# Minibinder variants against a bacterial GIY-YIG domain-containing protein

A tyrosine on a strand of the target, a bacterial GIY-YIG domain-containing protein, offers a binder both an aromatic ring to lean on and a hydroxyl for hydrogen bonding. Nonpolar side chains and accessible backbone lie alongside it, with arginines and a lysine nearby. The binder is a 90-residue miniprotein that meets this site with its first two helices.

Target sequence: MNPVRDDKGWYTYVLRSKRDGKWYTGSTGDLRKRFKQHTDGEVSSTKHRGKLELIYYEMCRNEGDARSRELFLKSGMGKRYLQNRMKRFLSLTG

Starting binder sequence: GLSEKEIEEAREMINVLLYMMSDGYELMKEAEKGGFTVDEVEYILENTRHAYNMAMEIAEELKSKKLAKEATRKFKKFYKLYKKVIKMLQ

Backbone model:
């Protein structure tokens, strides 16, 4: 049985550093694996950012859509959109 | 069994998944007001169902009936509204 054949999607996700509160946005084909890579310190862009928490994700139909969404969520407008949408969650987690 | 670190990671992930189901419900309330296409409503369902499925997997890994019940309650509330909205559009 192929352990990765079911539910293959593309994801855009946002992490928040508990050290400095800054966000990191990325995209991946495997959300749980990618989150573990970040928390294990295996991703150069985040390995020095302290403890990371997942604060948002969305599933996209393909890689191109996930990339486009990643670019938007990295923008100032995208960040304001997410802050407003996730306001309750962000206040509960710090 | 899961290590302490793996348990912490799973709890952090399921917390956001539970919130995403609540967020899906709020999006569906906006869709109930009109102005959404069937495709847009189905996209909200796809993402909310994915959050539910993953939350149920993680609740099983954590051996937490409480978290599984919470995820099920949130998804049932969302799905009831989804059915209302999609019926209005069809």
């Amino acid at each position: 049985m192929n352990p990765v054949r079911d539910d293959k999607g593309w994801y855009t996700y946002v992490l928040r550093s508990k050290r400095d509160g800054k966000w990191y946005t990325g995209s991946t084909g495997d959300l749980r694996k990618r989150f573990k890579q970040h928390t294990d310190g295996e991703v150069s862009s985040t390995k020095h950012r302290g403890k990371l928490e997942l604060i948002y994700y969305e599933m996209c139909r393909n890689e191109g859509d996930a990339r486009s969404r990643e670019l938007f969520l990295k923008s100032g407008m995208g960040k304001r959109y997410l802050q407003n949408r996730m306001k309750r969650f962000l206040s509960l987690t710090g | 069994g899961l290590s302490e670190k793996e348990i912490e990671e799973a709890r952090e992930m399921i917390n956001v998944l539970l919130y995403m189901m609540s967020d899906g419900y709020e999006l569906m309330k906006e869709a109930e007001k009109g102005g959404f296409t069937v495709d847009e409503v189905e996209y909200i369902l796809e993402n909310t169902r994915h959050a539910y499925n993953m939350a149920m997997e993680i609740a099983e890994e954590l051996k937490s009936k409480k978290l599984a019940k919470e995820a099920t309650r949130k998804f049932k509330k969302f799905y009831k509204l989804y059915k209302k909205v999609i019926k209005m559009l069809q």

All structures here are computed, so every effect on binding is a prediction rather than a measurement. Each trial mutates the reference, meaning the best design so far, and is compared with it. Mutations are always in the binder.

Trial 1. Glu12Asn raises predicted affinity. The glutamate, on helix 1, forms a salt bridge with target Lys51, whereas the asparagine rests against target Glu53 and Leu54 and hydrogen-bonds to the Leu54 backbone. A short amide suits an accessible strand backbone, and that bond may be worth more than an ion pair between flexible side chains. The mutation is kept, although binder Ala51 loses its backbone hydrogen bond to target Tyr57.

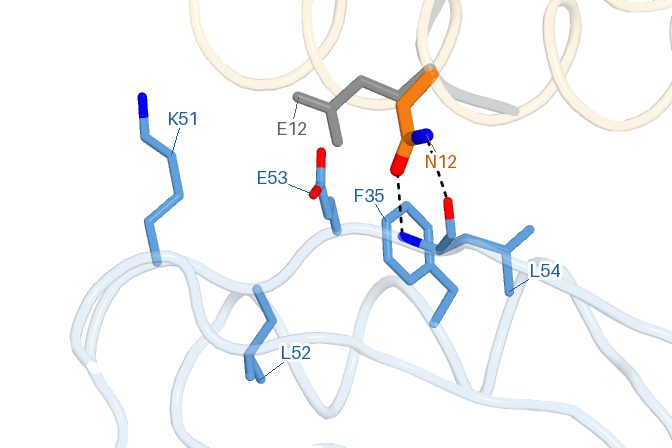
Glu12Asn, with the old side chain in gray, the new one in orange, and target residues including Lys51, Glu53 and Leu54 in blue. Throughout, dashed lines are the polar contacts of just the one model drawn; the description keeps to bonds found in a majority of the models.

Trial 2. Met20Leu ranks better and joins the reference. On helix 1, the methionine contacts only target Tyr57, while the leucine reaches Tyr56 and Met86 as well. The branched, less flexible side chain probably fits this nonpolar patch more snugly. Elsewhere, binder Tyr43 gains packing and a hydrogen bond with target Glu58, and the bond from binder Ala51 returns.

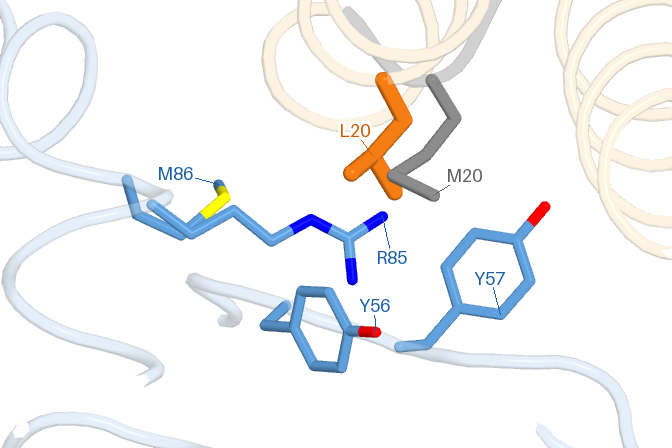
Met20Leu beside target Tyr56, Tyr57, Arg85 and Met86.

Trial 3. Asp23Trp is predicted to destabilize the complex. The helix 1 aspartate pairs with the charge of target Arg85, but the tryptophan only lies against that residue. Binder Leu20 also loses target Met86, and a salt bridge from binder Asp39 to target Arg61 disappears. Added bulk seems a poor substitute for a complementary charge, and Asp23 stays.

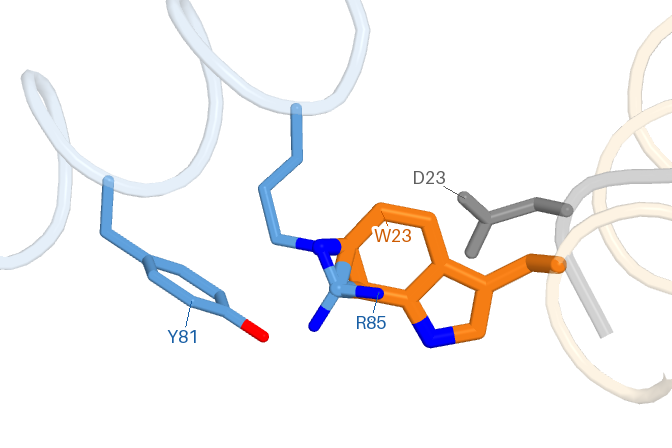
Asp23Trp with target Tyr81 and Arg85.

Trial 4. Glu8Asp leaves predicted affinity about the same. Either acid at this helix 1 position forms a salt bridge with target Lys51, whose flexibility presumably accommodates the shorter reach. The glutamate's additional packing on that lysine appears to count for little. The reference is unchanged.

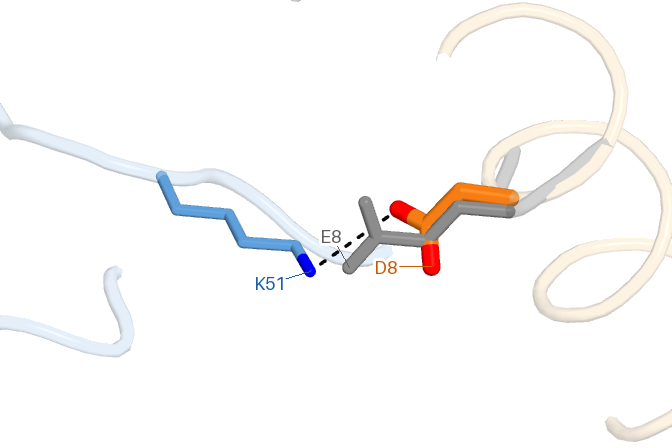
Glu8Asp next to target Lys51.

Trial 5. Val16Ala/His50Asn brings a large predicted loss. In the reference, Val16 on helix 1 sits against target Leu54, Ile55 and Phe89. His50 on helix 2 contacts target Tyr11, Tyr57 and Met59, hydrogen-bonding to both tyrosines. The double mutant cannot be placed reliably on the target, so its contacts are unknown. Both mutations shrink an interface side chain, but this trial cannot divide the loss between them, and neither is kept.

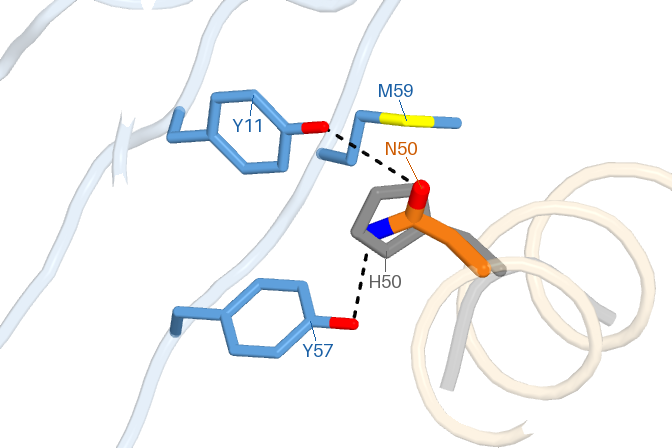
His50Asn with target Tyr11, Tyr57 and Met59.

Trial 6. With Tyr19Phe, predicted affinity falls. The ring on helix 1 still meets target Met86 and Phe89, but without a hydroxyl it cannot hydrogen-bond to the backbone of target Arg85. Binder Leu20 and Met54 also lose touch with target Met86 and Leu31, respectively. The cost could come from the missing bond or from these packing shifts. Tyr19 is retained.

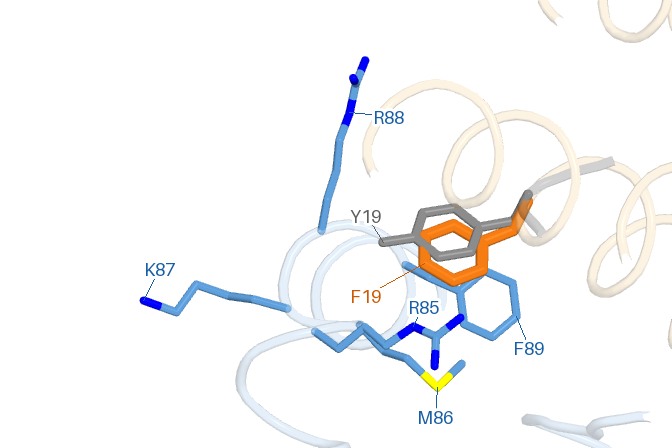
Tyr19Phe alongside the target segment from Arg85 to Phe89.

Trial 7. Asn12Tyr ranks far worse. The asparagine contacts target Glu53 and bonds to the Leu54 backbone, while the tyrosine variant yields no trustworthy bound arrangement. A plausible reading is that a large ring cannot reproduce the short amide's bond and crowds helix 1 away from the strand. The reference keeps Asn12.

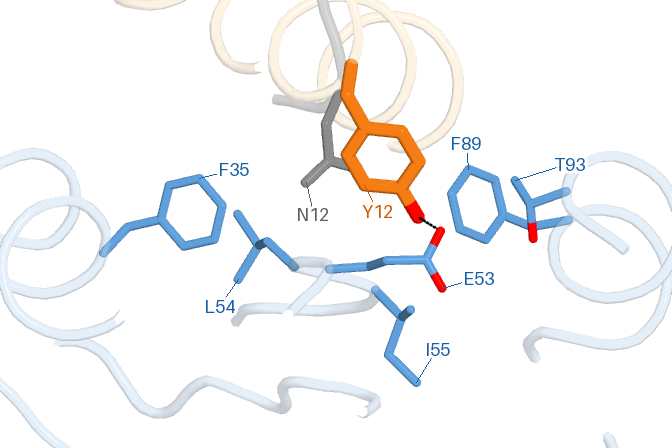
Asn12Tyr among target residues including Phe35, Glu53, Leu54 and Phe89.

Trial 8. Asn15Ile/Leu27Gln gives a predicted gain, and both mutations are carried forward. These helix 1 positions are marginal before and after, with residue 15 grazing target Phe89 and residue 27 grazing target Arg85. The contacts do not explain the gain, and neither mutation can be credited alone. Binder Tyr19 loses its bond to the target Arg85 backbone, which suggests that this bond is dispensable.

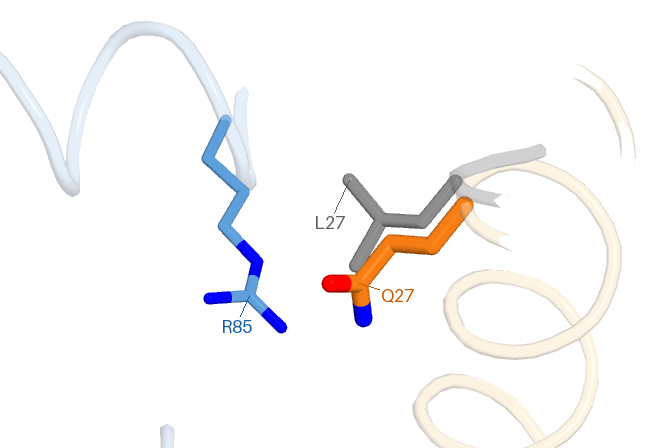
Leu27Gln near target Arg85.

Trial 9. Leu17Thr is predicted to stabilize the complex and enters the reference. The helix 1 leucine simply rests on target Tyr57, whereas the threonine keeps that contact and adds a hydrogen bond. Its methyl and hydroxyl groups seem well matched to the tyrosine's mixed character. Its smaller size may also let neighbors settle, since binder Met13 gains target Leu31 and Tyr57, and binder Asn12 gains packing with target Leu54. In exchange, binder His50 gives up both its bond and its packing with Tyr57.

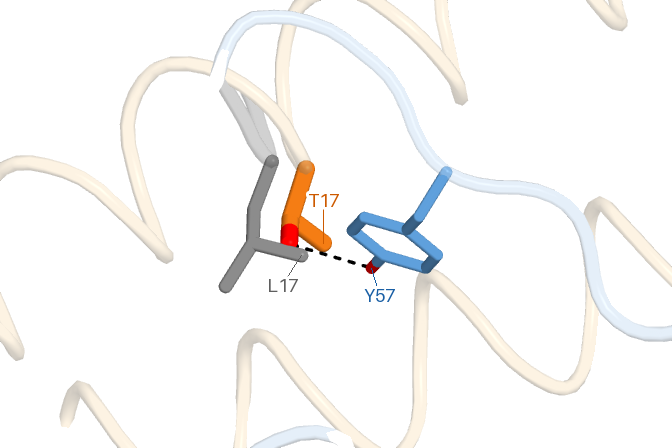
Leu17Thr beside target Tyr57.

Trial 10. Lys5Glu makes no appreciable difference to the ranking. The lysine, near the start of helix 1, touches target Thr39, bonds to its backbone and forms a salt bridge with target Asp40. The glutamate loses all of this and puts a negative charge near Asp40. Such tolerance suggests a peripheral position where water screens the charges. The mutation is not adopted.

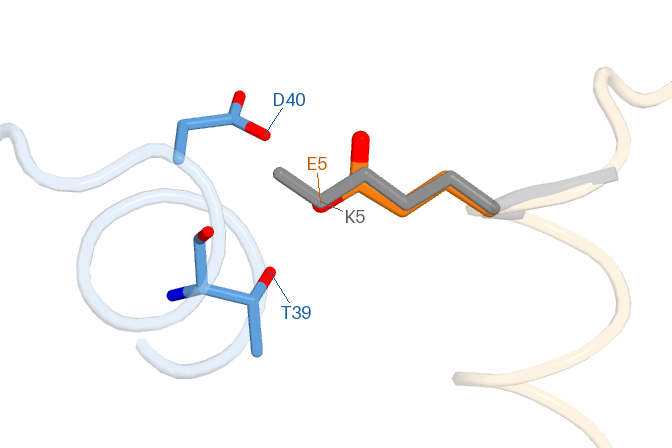
Lys5Glu with target Thr39 and Asp40.

Trial 11. Met54Leu ranks about level with the reference. The helix 2 methionine lies against target Arg32, while the leucine only brushes Arg32 and Tyr57. Binder Met13 also loses its contact with Tyr57. These small packing losses appear tolerable with another nonpolar residue in place, and Met54 stays.

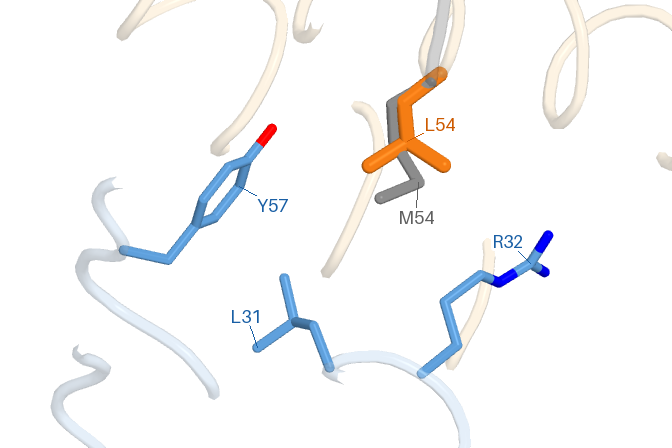
Met54Leu near target Leu31, Arg32 and Tyr57.

Trial 12. Lys5Leu has essentially no effect on predicted affinity. The leucine hardly reaches target Thr39 and Asp40 and makes neither of the lysine's polar interactions. With positive, negative and nonpolar side chains ranking alike, position 5 seems to contribute little. The reference retains Lys5.

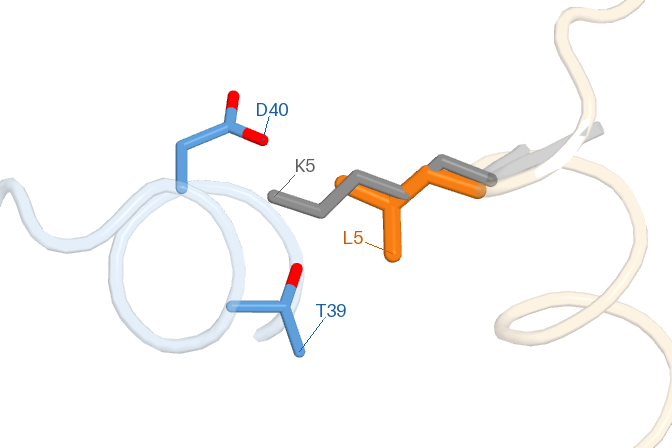
Lys5Leu with target Thr39 and Asp40.

Trial 13. Ile15Val is predicted to be neutral. Both branched side chains make only glancing contact with target Phe89, so removing one carbon probably changes little of the buried surface. Ile15 remains.

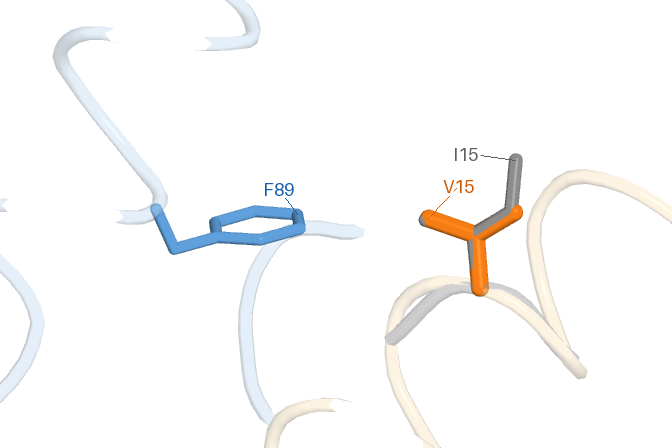
Ile15Val next to target Phe89.

Trial 14. With Val16Ala, predicted affinity falls sharply. The valine is surrounded by target Leu54, Ile55, Tyr57 and Phe89, of which the alanine reaches only Leu54. Binder Met13 and Ile58 also lose target Tyr57 and Arg32, respectively. Removing two methyl groups likely leaves a gap in the hydrophobic center of the interface, and Val16 is kept. This mutation could account for the loss in trial 5, leaving the effect of His50Asn unknown.

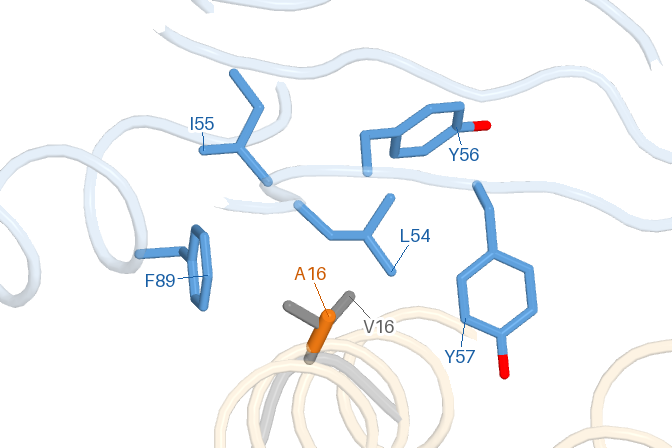
Val16Ala with target Leu54, Ile55, Tyr56, Tyr57 and Phe89.

Trial 15. Met54Lys/Ile58Arg is predicted to destabilize the complex severely. Both original helix 2 residues lean on target Arg32. The lysine leaves it and only skims target Tyr11 and Tyr57, while the new arginine stays against it, bringing like charges together. Binder Glu6 and Glu9 gain polar contacts with Arg32, but binder Met13 and Thr17 lose packing with Tyr57. Repulsion and poorer packing are likely causes, although the two mutations are not separated. Neither is carried forward.

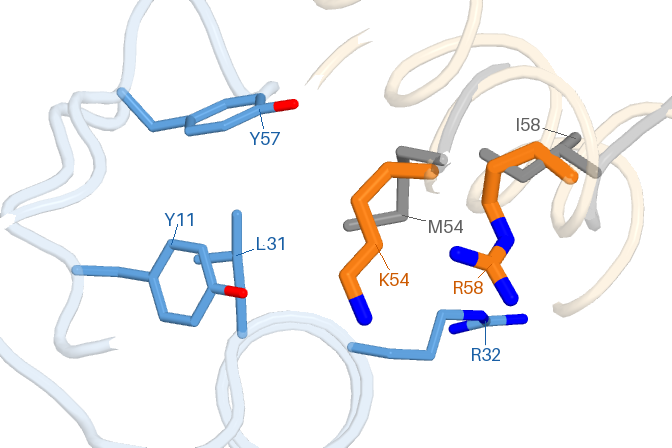
Met54Lys/Ile58Arg with target Tyr11, Leu31, Arg32 and Tyr57.

Trial 16. Lys5Glu/Leu20Met produces a large predicted loss and is set aside. Glu5 again trades the lysine's contacts for a like charge near target Asp40. Where Leu20 spans target Tyr56, Tyr57 and Met86, the methionine meets only Tyr56, and binder Ile58 loses target Arg32. Because Lys5Glu alone is neutral on this same reference, Leu20Met is the probable cause, in agreement with trial 2. A combined effect remains possible.

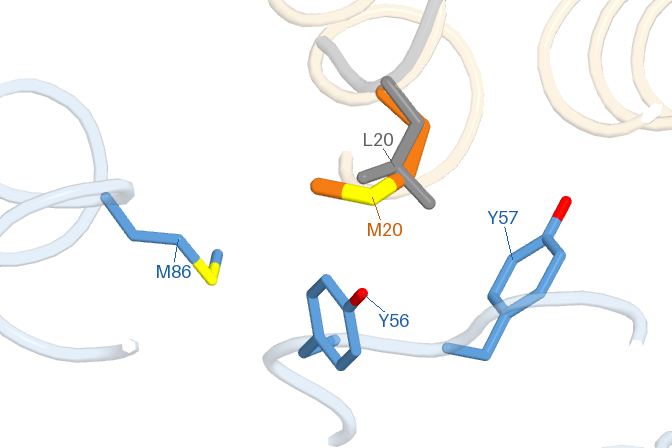
Leu20Met beside target Tyr56, Tyr57 and Met86.

The best design in the series is the reference from trial 9, carrying Glu12Asn/Asn15Ile/Leu17Thr/Met20Leu/Leu27Gln. It ranks far better than the start, and its interface is modeled with confidence.

Final binder sequence: GLSEKEIEEARNMIIVTLYLMSDGYEQMKEAEKGGFTVDEVEYILENTRHAYNMAMEIAEELKSKKLAKEATRKFKKFYKLYKKVIKMLQ

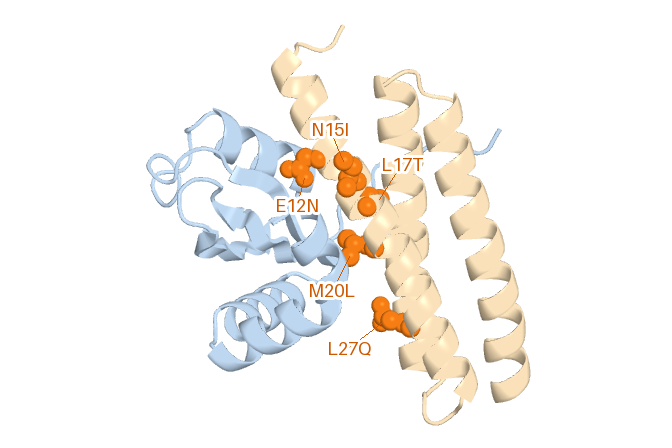
The whole final complex, with the target in pale blue, the binder in pale orange and side chains that differ from the start as orange spheres.

For this target, the predictions favor a helix that presents compact, closely fitting side chains to the strand around target Leu54 and Tyr57. Binder positions 12, 16, 17 and 20 appear to carry the interface. Position 12 prefers a short amide that bonds to the strand backbone, and position 17 a threonine that both touches and bonds to Tyr57. Positions 16 and 20 prefer branched nonpolar residues, valine and leucine respectively.

Around this core, the predictions favor tyrosine at binder position 19, an acid at 23 facing target Arg85, and nonpolar residues at 54 and 58 beside target Arg32. Position 5 tolerates varied chemistry, and positions 8 and 15 accept conservative swaps. The changes predicted to be worth avoiding are large aromatics at 12 or 23, alanine at 16, phenylalanine at 19, methionine at 20, and a pair of positive charges at 54 and 58.